# Fitting a nanobody to a Vibrio helicase

Our target was a superfamily II DNA and RNA helicase from Vibrio, or possibly one domain of it.

Target sequence: MHFNTTYDSTPANLAHHLMSDNSFSLLAKASAAPKWVLFTAQTELPERDYFVKHHVECEKVVQLKPSNQHNEMEVVIRALTNGNASAVVASDNFDANAKAQLLSLAERSNCCLIFTGTTKALLH

Starting nanobody: QVQLQESGGGLVQAGGSLRLSCAASGSISRILSMGWYRQAPGKEREFVATIFSGGSTNYADSVKGRFTISRDNAKNTVYLQMNSLKPEDTAVYYCAVLGLVEDSYGEAEEYWGQGTQVTVSS

We numbered each chain sequentially, without an antibody numbering scheme. The site on the target included a strand from Val61 to Lys65, a stretch from Pro34 to Trp36, and a helix carrying Arg78 and Asn82 that led into a loop at Gly83 and Asn84. The nanobody's CDR3 paired with the strand, its framework lay against the helix, and CDR1 and CDR2 met the area around Trp36 and Asn84.

All the structures and binding effects came from computation rather than experiment. Each design added one mutation to the best so far, the incumbent, and was compared with it.

## 1. Leu32Ile

We began in CDR1 with Leu32Ile, at a leucine that rested against the target's Trp36 and Val62. Predicted binding was weaker, and leucine stayed. The model could not place this design reliably, so we could only suspect that the spot was sensitive to shape, since isoleucine matched leucine in size but branched closer to the backbone.

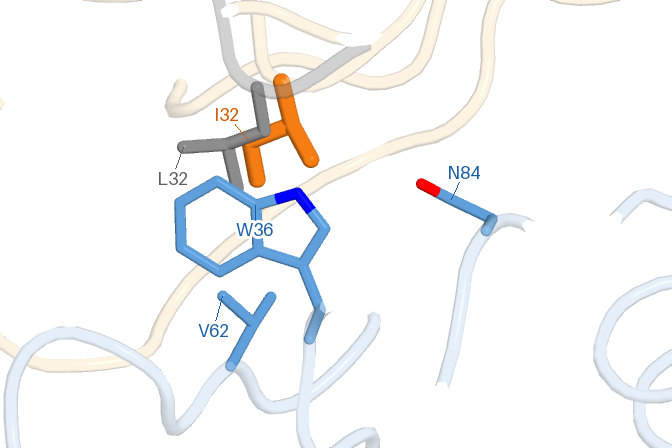
Leu32Ile, with the old side chain in gray, the new one in orange, and the target's Trp36, Val62 and Asn84 in blue. Throughout, dashed lines are the polar contacts of just the one model drawn; a bond that most other predictions lack is treated as absent in the text.

## 2. Thr50Gln

Thr50Gln lengthened a CDR2 residue that hydrogen-bonded to the target's Asn84. This design came out behind in the prediction and was dropped. Its binding geometry was uncertain, though glutamine may have been too long for the space threonine occupied.

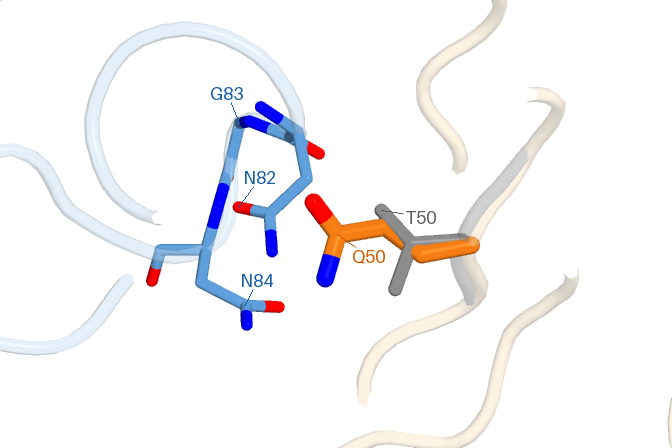
Thr50Gln, laid onto the earlier design's pose, with the target's Asn82, Gly83 and Asn84.

## 3. Leu32Phe

Leu32Phe put an aromatic ring in place of the leucine touching the target's Trp36 and Val62. Predicted affinity fell, leaving the starting nanobody as the incumbent. Again there was no trustworthy pose, but two hydrophobic replacements had now lost, suggesting that leucine's particular shape mattered.

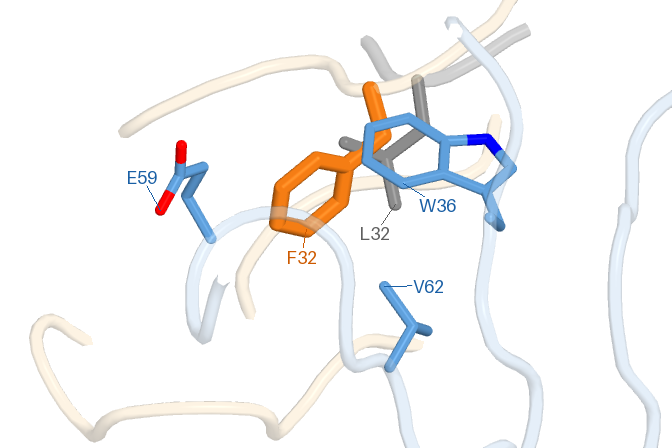
Leu32Phe beside the target's Trp36, Glu59 and Val62.

## 4. Phe52Arg

In CDR2, Phe52Arg replaced a ring that lay against the target's Lys35, Trp36 and Asn84. Predicted binding was much stronger, and this design became the incumbent.

Arginine kept contact with Lys35 and Asn84, left Trp36, and hydrogen-bonded to the target's backbone at Pro34 and Gly83. Its guanidinium group suited backbone carbonyls, but that did not prove those bonds caused the gain. A flexible chain may simply have fitted between these loops better than a rigid ring.

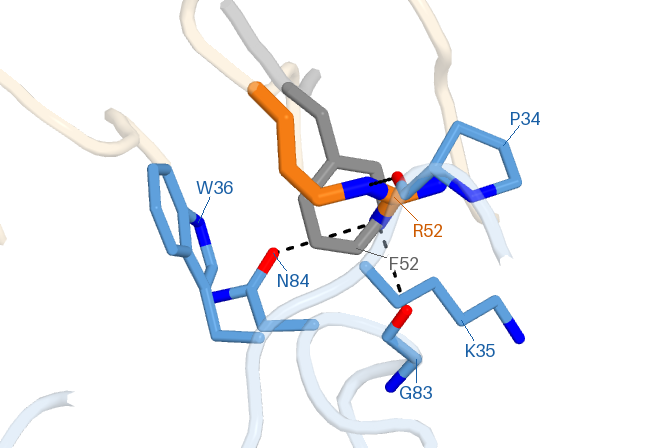
Phe52Arg among the target's Pro34, Lys35, Trp36, Gly83 and Asn84.

## 5. Ser29Asn

Ser29Asn changed a CDR1 serine that had no consistent contact with the target. Predicted affinity hardly moved, so serine remained. Asparagine found no lasting partner either, which probably explained the tie.

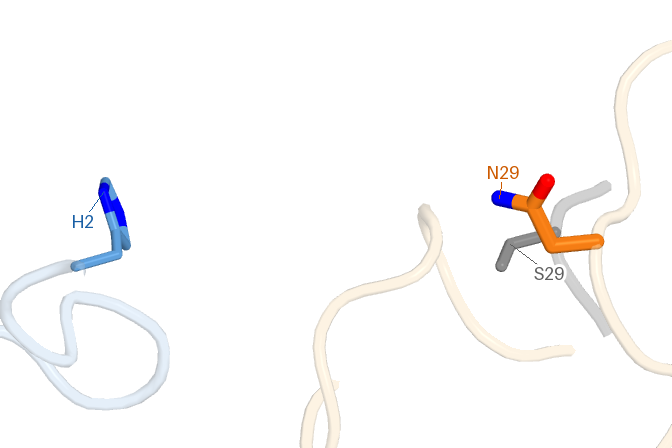
Ser29Asn with the target's His2.

## 6. Glu102Gln

Glu102Gln removed the charge from a CDR3 residue without a regular partner on the target. The design came out level in the prediction and was set aside. Glutamine was equally unengaged, suggesting that this charge mattered little.

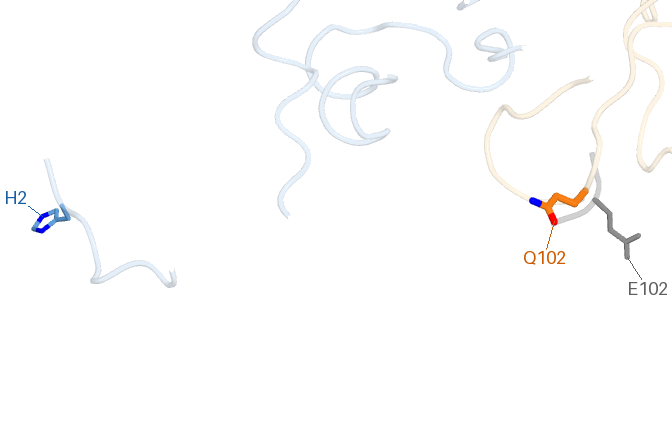
Glu102Gln with the target's His2.

## 7. Gly106Arg

Gly106Arg added a side chain where CDR3 formed a backbone-to-backbone hydrogen bond with the target's Gln63. The mutation was expected to enhance affinity, and it joined Arg52 in the incumbent.

Arginine preserved that bond, touched the target's Glu59 and Val62, and hydrogen-bonded to the backbone of Glu59 and Val61. Meanwhile, the nanobody's Tyr105 lost contact with the target's Leu45. One plausible reading was that replacing glycine, the most flexible residue, steadied the strand pairing.

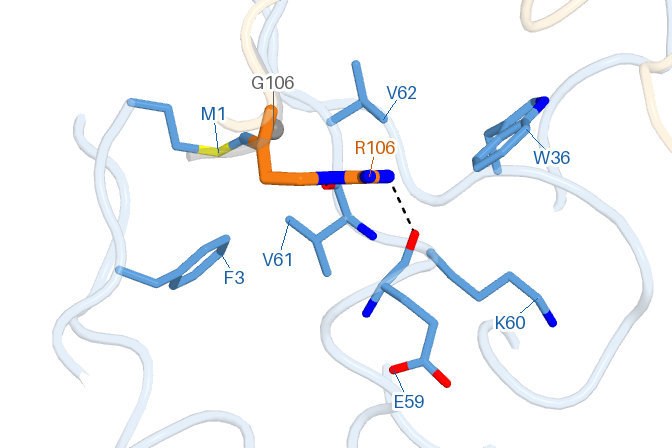
Gly106Arg with target residues including Glu59, Lys60, Val61 and Val62.

## 8. Ser56Phe

Ser56Phe enlarged a CDR2 residue that only grazed the target's Pro34. Predicted affinity rose, and we carried the mutation forward.

The new ring settled against Pro34, and the favorable stacking of aromatic rings on proline offered a likely reason. Elsewhere, the nanobody's Trp112 gained contact with the target's His70, while its Arg52 lost a hydrogen bond to the target's Asn84.

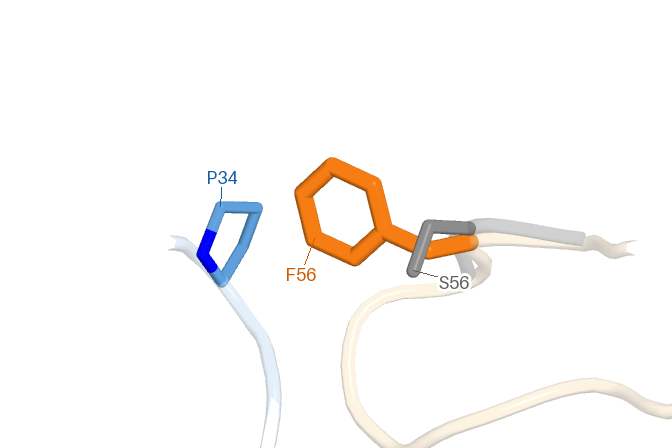
Ser56Phe beside the target's Pro34.

## 9. Asn58Ser

Asn58Ser shortened a CDR2 side chain that leaned on the target's Gly83. By the model, the design was about as likely to bind as the incumbent, which stayed. Serine only brushed the target's Asn82 and Gly83, so asparagine's closer contact seemed to add little.

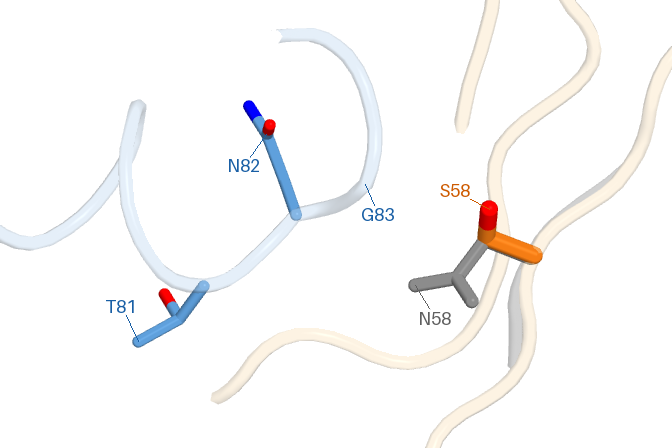
Asn58Ser with the target's Thr81, Asn82 and Gly83.

## 10. Glu107Leu

Glu107Leu swapped an acidic CDR3 residue lying against the target's Lys65 for a hydrophobic one. Predicted binding was much the same, and glutamate was retained. Leucine also lay against Lys65, suggesting that this contact needed no charge. The nanobody's Arg106 lost its contacts with the target's Glu59 and Val62, at no apparent net cost.

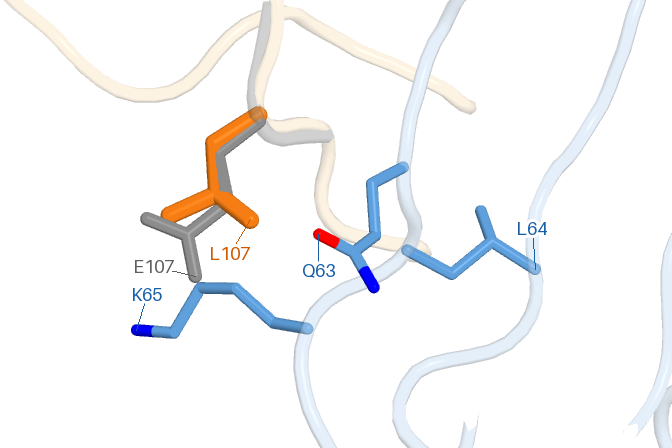
Glu107Leu along the target's Gln63, Leu64 and Lys65.

## 11. Arg106Val

Arg106Val removed the long side chain that reached the target's Glu59, Val61 and Val62. The prediction showed no clear difference, so the incumbent held.

Valine kept the backbone bond to Gln63 and nestled against the target's Leu45, Val61 and Val62. The nanobody's Thr50 and Trp112 gained hydrogen bonds to the target's Asn84 and His70, respectively, while its Leu32 lost a backbone bond to Trp36. Valine, a good strand former, may have supported the pairing as well as arginine did.

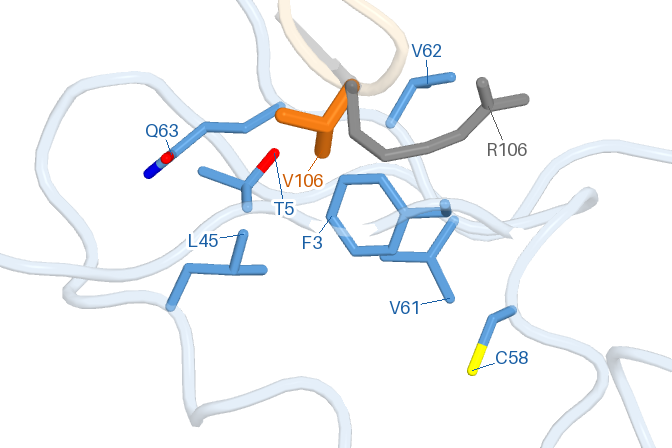
Arg106Val with target residues including Leu45, Val61, Val62 and Gln63.

## 12. Tyr105Gln

Tyr105Gln replaced a CDR3 tyrosine that hydrogen-bonded to the target's Arg48. Predicted affinity held steady, and the mutation was not kept. Glutamine made no persistent contact, and the nanobody's Arg106 let go of the target's Glu59 and Val62. Those interactions, like the bond to Arg48, appeared dispensable.

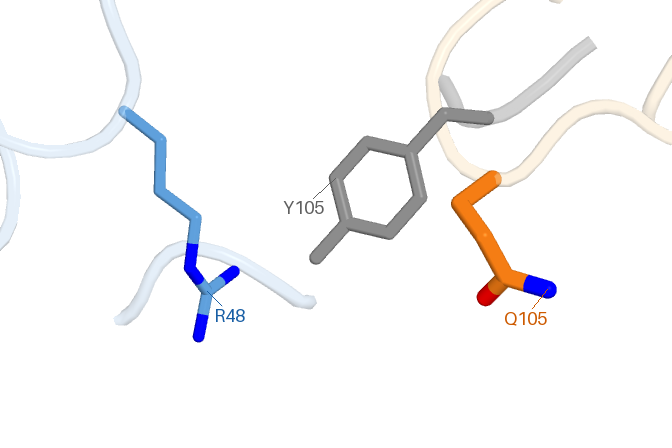
Tyr105Gln with the target's Arg48.

## 13. Arg106Lys

Arg106Lys kept the positive charge of the residue contacting the target's Glu59, Val61, Val62 and Gln63. The two designs were roughly tied in the prediction, so arginine stayed. Lysine retained only the backbone bond to Gln63. With three side chains performing alike, the earlier gain most likely came from replacing glycine.

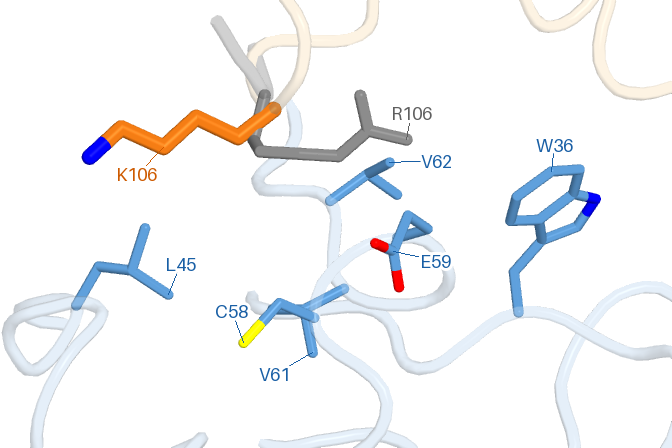
Arg106Lys with target residues including Glu59, Val61 and Val62.

## 14. Arg52Leu

Arg52Leu replaced the arginine that bonded to the target's backbone at Pro34 and Gly83 and touched Lys35 and Asn84. It was expected to leave affinity about unchanged, and the incumbent stood.

Leucine made neither hydrogen bond and touched Lys35, Trp36 and Asn84, as phenylalanine had. The nanobody's Phe56 gained contact with the target's Lys35, while its Arg106 lost Glu59 and Val62. The large gain at position 52 may therefore have owed more to removing the ring than to adding hydrogen bonds, although leucine was tested with other mutations present.

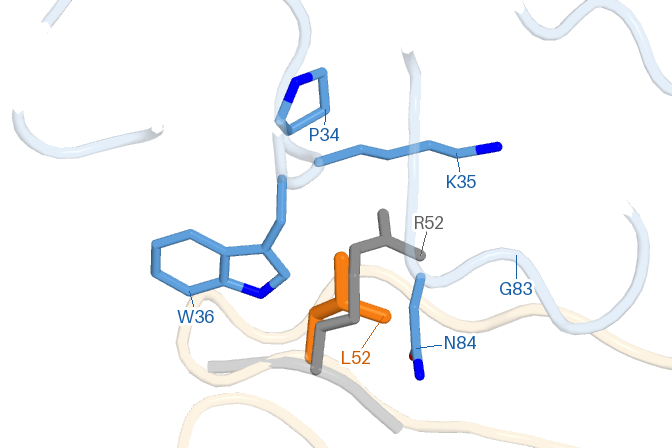
Arg52Leu among the target's Pro34, Lys35, Trp36, Gly83 and Asn84.

## 15. Val101Thr

Val101Thr introduced a hydroxyl where CDR3 rested on the target's Lys65. Little changed in predicted binding, and valine remained. Threonine scarcely reached the lysine, suggesting that this contact was a minor one.

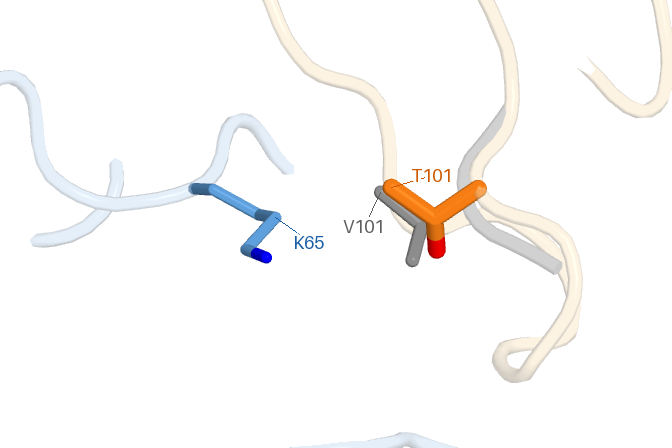
Val101Thr beside the target's Lys65.

## 16. Phe56Tyr

Phe56Tyr added a hydroxyl to the ring on the target's Pro34. The design drew level in the prediction, so phenylalanine stayed. Tyrosine sat against the same proline, consistent with the ring doing the work.

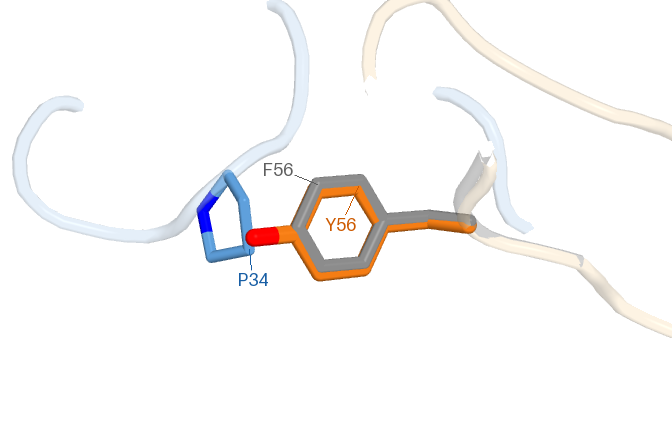
Phe56Tyr beside the target's Pro34.

## What the predictions favored

The best design carried Phe52Arg, Ser56Phe and Gly106Arg, and its predicted binding was much stronger than the starting nanobody's.

Final sequence: QVQLQESGGGLVQAGGSLRLSCAASGSISRILSMGWYRQAPGKEREFVATIRSGGFTNYADSVKGRFTISRDNAKNTVYLQMNSLKPEDTAVYYCAVLGLVEDSYREAEEYWGQGTQVTVSS

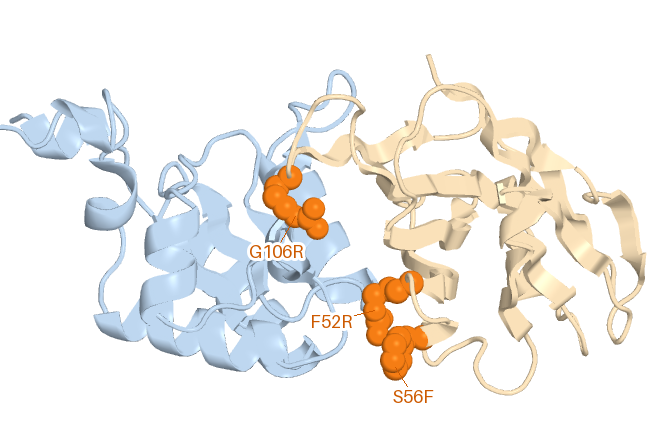
The final complex, with the target in pale blue, the nanobody in pale orange, and the mutated side chains as orange spheres.

So what did this target want? In CDR2, the predictions favored arginine or leucine at 52 and an aromatic ring at 56, against the target's Pro34. In CDR3, they favored a side chain at 106, with arginine, valine and lysine serving alike, while the backbone at 106 and 108 paired with the target's strand.

The confidently modelled interface also included salt bridges from the nanobody's Glu109 and Glu110 to the target's Lys65 and Arg78, and framework residues Tyr37, Phe47 and Trp112 against the helix, though none of these was varied. Nanobody positions 29, 58, 101, 102, 105 and 107 each tolerated the one substitution tried, without benefit.

The predictions favored keeping the nanobody's Leu32 and Thr50, and avoiding isoleucine or phenylalanine at 32, glutamine at 50, phenylalanine at 52 and glycine at 106.